# Editing a helical minibinder against a pentatricopeptide repeat protein

The target was a pentatricopeptide repeat-containing protein from Pentapetalae, possibly a single domain of it. The site was a largely helical surface of leucines and alanines, bordered by polar side chains and short loops. All structures and binding effects described here were predicted by computation, and none was measured experimentally.

Target sequence: MVDLLSRSGRLKTAYELLKLMPVEPHARAWGALLGACKLHCNIEIGELVASKLLEIEPQNAGNYVLLSNIYAAAERWLDISLVRNKMKERGVKKIPGRSWISSEG

Starting minibinder, 77 residues: SSSSSESILKKILAKVITKLASEVGEDVKEKPGLKDEYEKLKKKIEKIIKNSENVSLEDLYDVGIELVELFAKALEQ

Predicted complex (target, then binder):
């Protein structure tokens, strides 16, 4: 619990730093931060980072998968459906061989 | 074109970079391989922050990106 709160503060600082950069900050840095949010179940910062990535790389299926996995860890099933709908609306193809919430639905 | 706005942004970036660098130090101190990488980056950041108004915004962006990537790497271990 204590390390979780300290880690949440550091994730927020990293988000704030990237947000201060131009609209085209390196997508790799945003992706790395999203992955860290998923690994440490930080839903709050994860949603913010994912929103930026979906704007920067709207056709990158991996970002939709990562956001869905964050929501699945929080048992936010309706939000997963919304991510899937947005993915369909944008014509984004599911990545073969990559983990998706298919085993549960 | 506004040098006043750019100067303000450089100061804000330097402040946030400094804060994150301090925080990342806690994440890497028990990870020797990452600690070496962090110490090198920390020296680079200190040099840039000391002269932040004379460095380009791109230099600040570059070290900031390196710092976020190191932070994410530290959290993966």
């Amino acid at each position: 619990m204590v390390d979780l709160l300290s880690r949440s503060g550091r994730l927020k600082t990293a988000y704030e730093l990237l947000k201060l950069m131009p609209v085209e900050p390196h997508a790799r840095a945003w992706g790395a931060l999203l992955g860290a949010c998923k690994l440490h179940c930080n839903i709050e910062i994860g949603e913010l980072v994912a929103s930026k990535l979906l704007e920067i790389e709207p056709q990158n299926a991996g970002n939709y998968v990562l956001l869905s996995n964050i929501y699945a860890a929080a048992e936010r099933w309706l939000d997963i459906s919304l991510v899937r709908n947005k993915m369909k609306e944008r014509g984004v193809k599911k990545i073969p061989g990559r983990s998706w919430i298919s085993s549960e639905g | 074109s506004s040098s006043s706005s750019e100067s303000i942004l450089k100061k804000i970036l330097a402040k946030v970079i400094t804060k994150l660098a301090s925080e990342v130090g806690e994440d890497v101190k028990e990870k020797p391989g990452l600690k070496d990488e962090y110490e090198k980056l920390k020296k680079k950041i200190e040099k840039i922050i000391k002269n932040s108004e004379n460095v380009s915004l791109e230099d600040l962006y570059d070290v900031g990106i390196e710092l976020v990537e190191l932070f994410a790497k530290a959290l993966e271990q």

The binder's first helix lay along target R10, T13, A14, L17 and L20. Its third helix, which included positions 61 to 76, reached from target M21 and P22 across A32 to H40. Each round edited the best design so far, termed the incumbent, and was compared with it.

## Round 1: E to Q at position 23, Y to M at position 61, A to L at position 72

Predicted binding was essentially unchanged, and the starting design remained the incumbent. Q23 kept the hydrogen bond to target T13, M61 extended to target V23, and L72 added target L33. Binder E69, L75 and E76 lost contacts, possibly offsetting these gains.

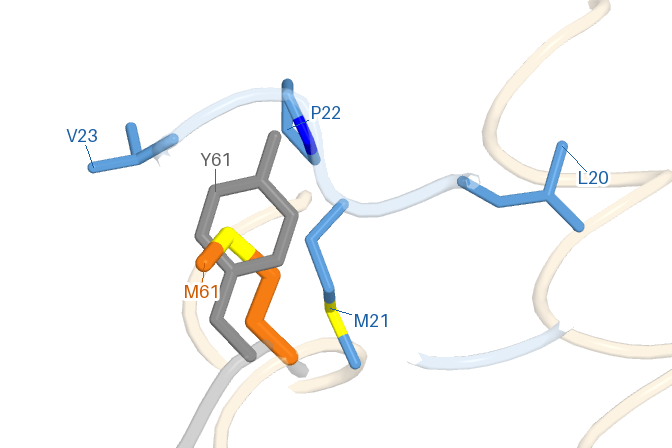
Y to M at position 61 beside target L20, M21, P22 and V23, with the old side chain gray, the new one orange and target residues blue, as in all close-ups. Here and below, any dashes link polar atoms that lie close in one sampled model; the text follows the consensus of the predictions, so the two can differ.

## Round 2: I to M at position 17, F to L at position 71

Computed binding went up, and this variant became the incumbent. M17 met target L17, as isoleucine had. The smaller L71 kept target R10 but gave up L11 and A14, while binder E23 gained a backbone hydrogen bond with R10. Removing the ring may have let the helices settle, although neither edit was tested alone.

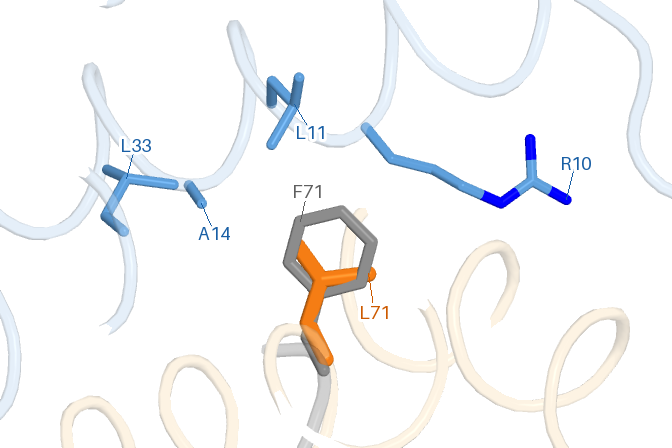
F to L at position 71, with target R10, L11, A14 and L33.

## Round 3: L to Q at position 20, A to R at position 72

Predicted affinity was much lower, and both edits were dropped. Q20 stayed against target T13 and A14, hydrogen bonding to the A14 backbone, and R72 still met target A32. Binder L75 lost its backbone hydrogen bond to target H40. Burying polar groups against alanines probably cost more than the new bond returned.

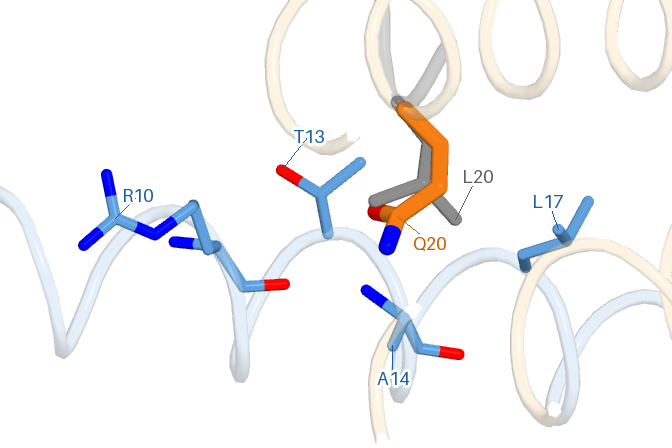
L to Q at position 20, with target R10, T13, A14 and L17.

## Round 4: E to L at position 69, A to I at position 72

The pair was predicted to be beneficial and was carried forward. Alanine at 72 had reached only target A32, whereas isoleucine also covered L33 and A36. L69 gave up the glutamate's contacts with target R28 and A29 and only grazed A32. Fuller coverage of this nonpolar patch was a plausible, though unisolated, cause.

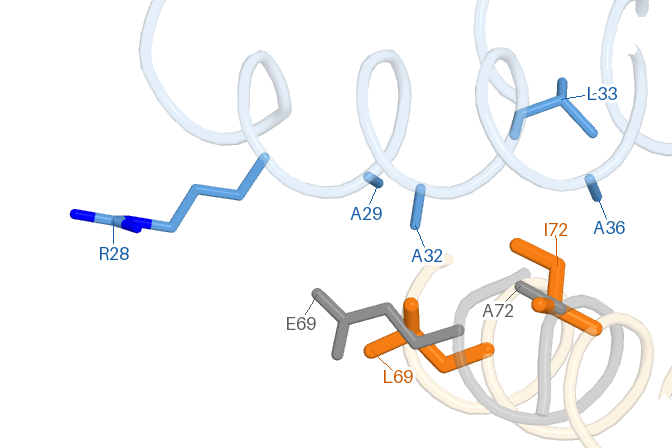
A to I at position 72 and E to L at position 69, with target R28, A29, A32, L33 and A36.

## Round 5: Y to L at position 61, L to K at position 75

Computed binding fell sharply, and the incumbent stood. The variant could not be placed reliably on the target, so its contacts were unknown. The edits removed a ring from target M21 and P22 and put a charge where leucine had met target R7, L11 and H40, a setting likely to disfavor lysine.

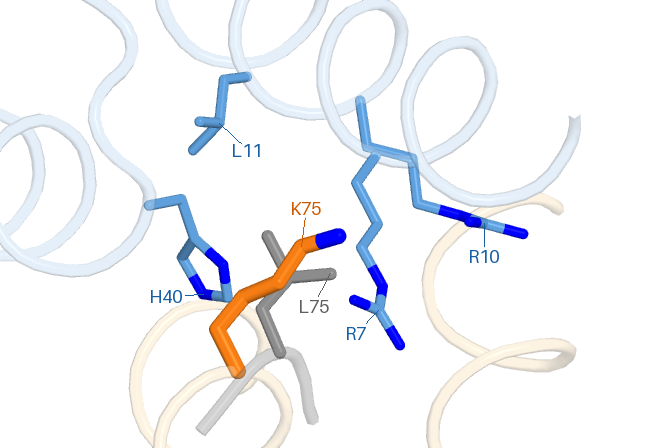
L to K at position 75, with target R7, R10, L11 and H40.

## Round 6: S to P at position 2, I to R at position 12, I to L at position 72

Predicted binding was improved, making this the incumbent. Position 2, in a loop, had no stable target contact before or after. R12 lay against target L20, as isoleucine had, and L72 kept target A32 and L33 but released A36. Binder Y61 gained target H26. These small shifts did not clearly explain the improvement.

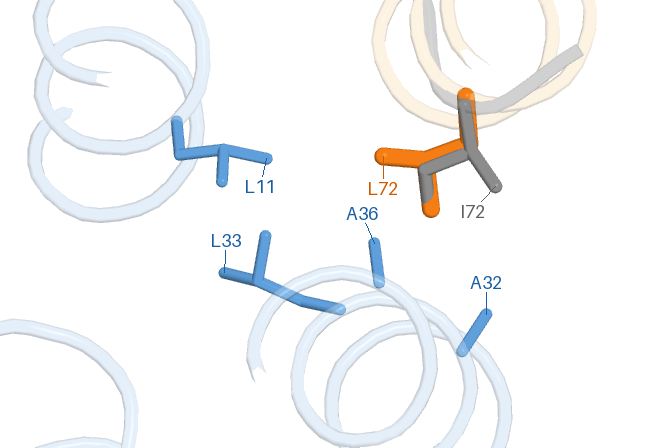
I to L at position 72, with target L11, A32, L33 and A36.

## Round 7: L to W at position 72, E to S at position 76

This combination was predicted to be strongly deleterious and was discarded. W72 touched target A32 and A36 but lost L33, suggesting that the bulky ring could not sit where leucine had. Binder E76 had brushed target L39 and H40, while serine brushed only L39.

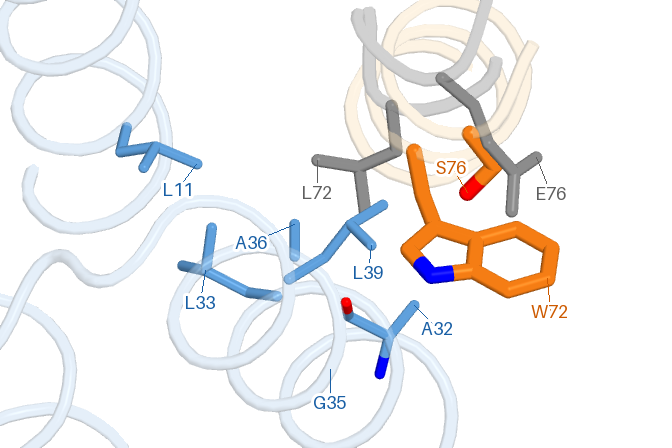
L to W at position 72 and E to S at position 76, with target L11, A32, L33, G35, A36 and L39.

## Round 8: L to I at position 20, D to F at position 27

Predicted affinity was lower, so the incumbent was kept. I20 added target L17 to its T13 contact, but binder L9, V16 and K19 lost contacts along the same helix. F27 only skimmed target S6 and R10, forfeiting the aspartate's salt bridge to R10, a likely contributor to the decline.

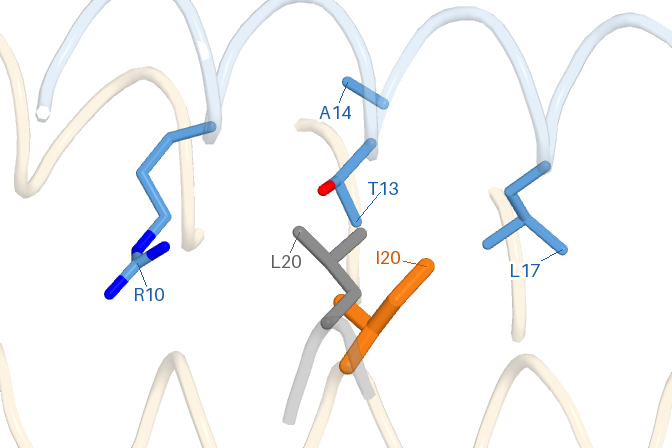
L to I at position 20, with target R10, T13, A14 and L17.

## Round 9: L to F at position 13, L to F at position 69

These edits were predicted to be roughly neutral and were not adopted. F13 spread from target L20 to L17 and M21, and F69 rested against target R28, A29 and A32. Meanwhile binder M17 lost target L17 and binder Y61 lost target H26, so the rings may simply have traded one set of contacts for another.

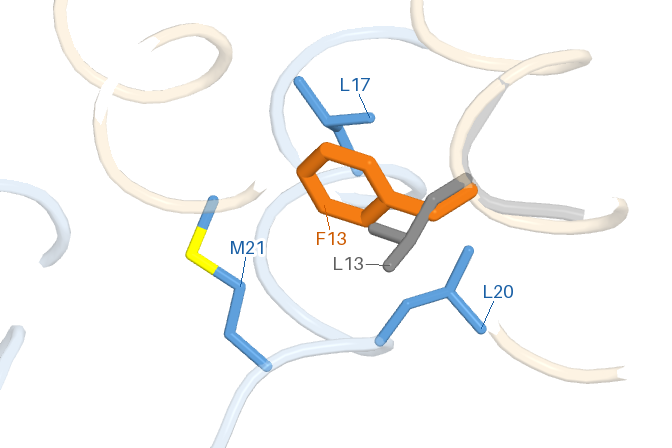
L to F at position 13, with target L17, L20 and M21.

## Round 10: L to F at position 71, E to L at position 76

Computed binding went down steeply, and neither edit was kept. F71 regained target L11 and A14, but binder V68 lost A14 and binder L75 lost target R10, consistent with crowding by the ring. L76 lacked the glutamate's charge and its faint contact with target H40, which may also have mattered.

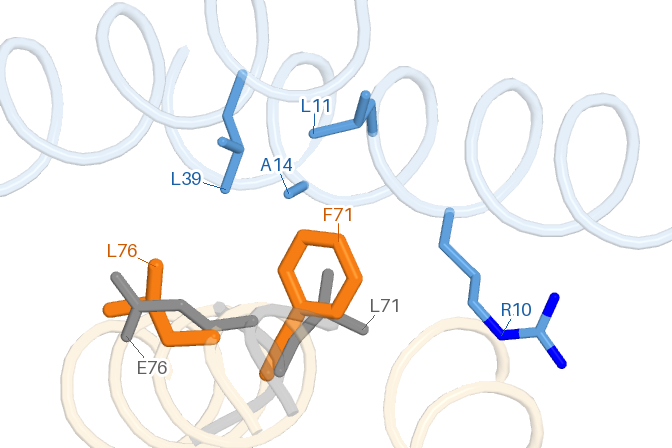
L to F at position 71 and E to L at position 76, with target R10, L11, A14 and L39.

## Round 11: Y to W at position 61, L to K at position 71

Predicted binding was reduced, leaving the incumbent in place. W61 hydrogen bonded to the backbone of target L20 and kept M21 and P22, but lost H26. K71 exchanged leucine's packing against target R10 for a hydrogen bond to its backbone. Placing a positive charge beside that arginine may have outweighed both new bonds.

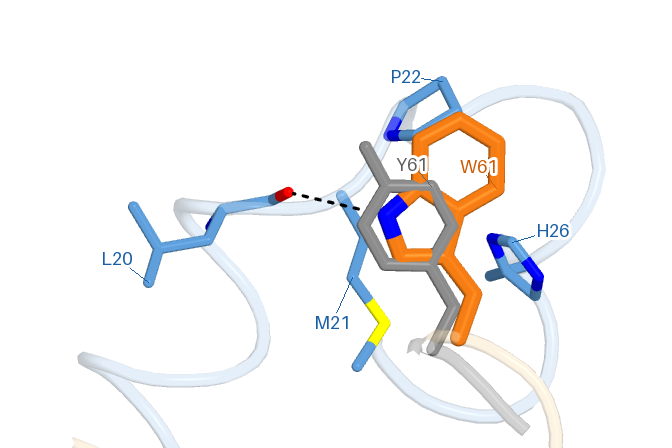
Y to W at position 61, with target L20, M21, P22 and H26.

## Round 12: Y to W at position 61, L to M at position 72

The variant had lower predicted affinity and was set aside. W61 again bonded to the target L20 backbone, this time retaining H26, and M72 added target A36 to A32 and L33. Binder L75 lost target R10, but the contacts otherwise offered little explanation.

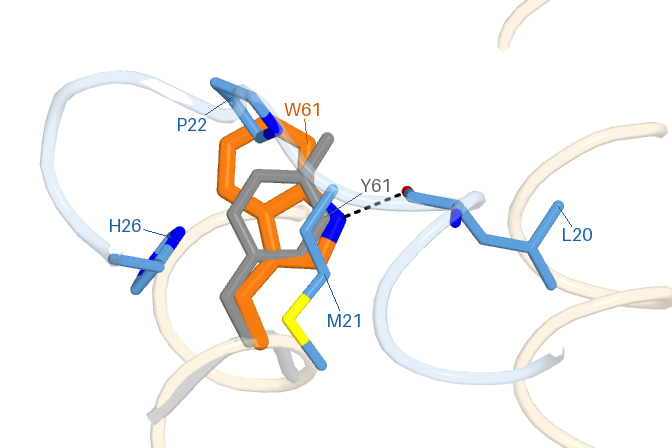
Y to W at position 61, with target L20, M21, P22 and H26.

## Round 13: L to V at position 13, L to A at position 72

Computed binding went down, and the incumbent was retained. V13 still touched target L20, but A72 reached only target A32, losing L33, and binder M17 lost target L17. The shorter side chains probably left the nonpolar interface underfilled.

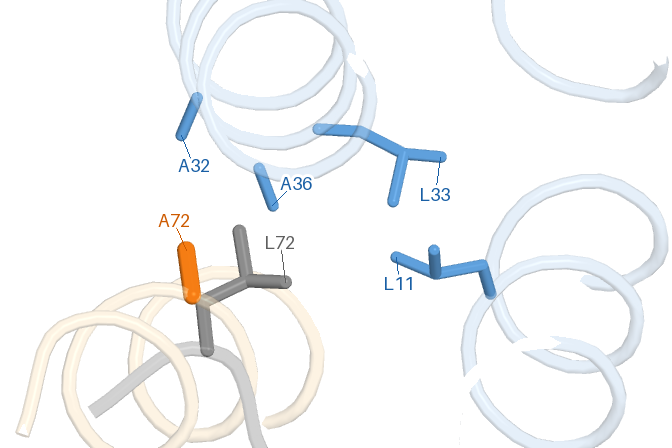
L to A at position 72, with target L11, A32, L33 and A36.

## Round 14: G to W at position 64, E to W at position 76

Predicted binding was greatly reduced, no dependable bound arrangement emerged, and the variant was rejected. Binder G64 had sat just within reach of target L17 and M21, probably leaving too little room for tryptophan. The second tryptophan, replacing a glutamate near target L39 and H40, could also have contributed.

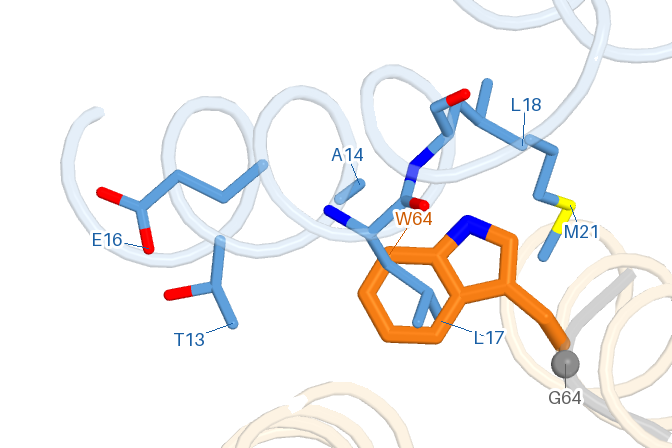
G to W at position 64, laid onto the earlier design's pose, with target T13, A14, E16, L17, L18 and M21.

## Round 15: L to H at position 20, E to D at position 76

The edits were predicted to be deleterious and were not retained. H20 still met target T13, but binder K19 and E23 no longer packed against it, suggesting that the polar ring disturbed the first helix's fit. D76 kept the negative charge but no longer reached target H40.

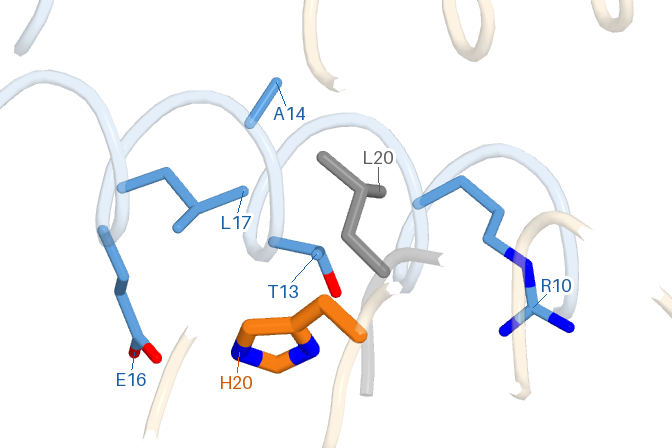
L to H at position 20, with target R10, T13, A14, E16 and L17.

## Round 16: M to L at position 17, D to F at position 27, L to D at position 71

Predicted affinity was lower, and the incumbent held. The new leucine at 17 preserved contact with target L17. F27 lay against target R10 without a salt bridge, while D71 formed one instead. Moving the charge evidently did not compensate, perhaps because aspartate was costly to bury at 71.

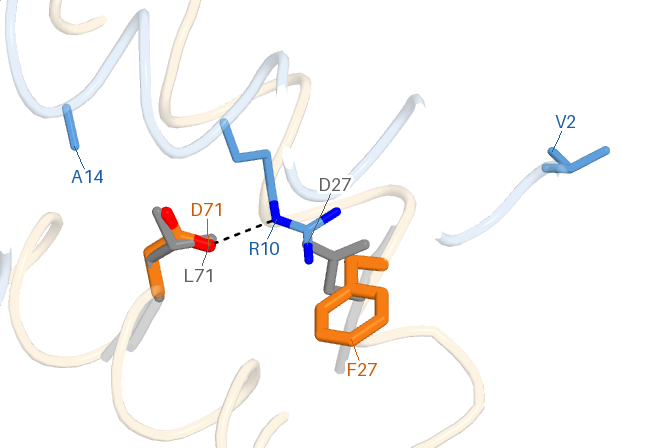
L to D at position 71 and D to F at position 27, with target V2, R10 and A14.

## The resulting design

The best design came from round 6 and differed from the start at P2, R12, M17, L69, L71 and L72. Its predicted binding was greatly improved, and its interface was modelled with confidence.

Final sequence: SPSSSESILKKRLAKVMTKLASEVGEDVKEKPGLKDEYEKLKKKIEKIIKNSENVSLEDLYDVGIELVLLLLKALEQ

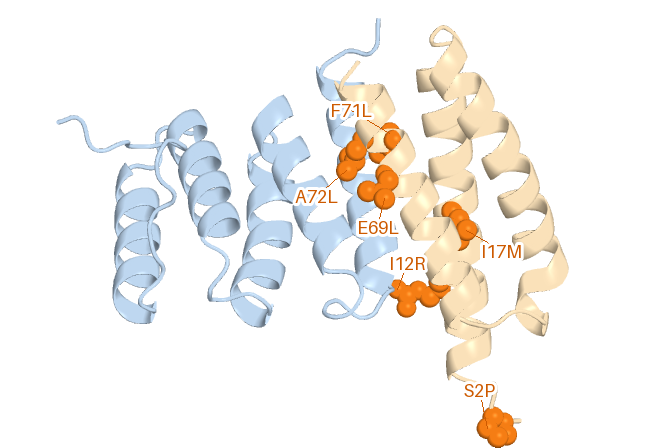
The whole final complex, with the target pale blue, the binder pale orange and side chains that differ from the start as orange spheres.

## What the predictions favored for this target

The predictions favored a mostly aliphatic interface with polar anchors at its edge, although the edits came in groups and individual preferences remained inferences. On the first helix, binder L9, R12, L13, V16 and M17 covered the region of target L17 and L20. Binder L20 lay against target T13, E23 hydrogen bonded to T13, and D27 paired with target R10.

On the third helix, binder Y61 and I65 covered target M21 and H26, and V68 met target A14 and L18. Medium-sized nonpolar side chains were favored further along, with leucine at 71 against target R10, at 72 against A32 and L33, and at 75 against L11 and H40. Phenylalanines at 13 and 69 were tolerated together without benefit.

The changes to avoid were those found only in variants with lower predicted binding: charge at 71, 72 or 75, tryptophan at 61, 64 or 72, phenylalanine at 27, and replacement of binder L20 or E76. Extra contacts or hydrogen bonds alone did not reliably raise predicted affinity.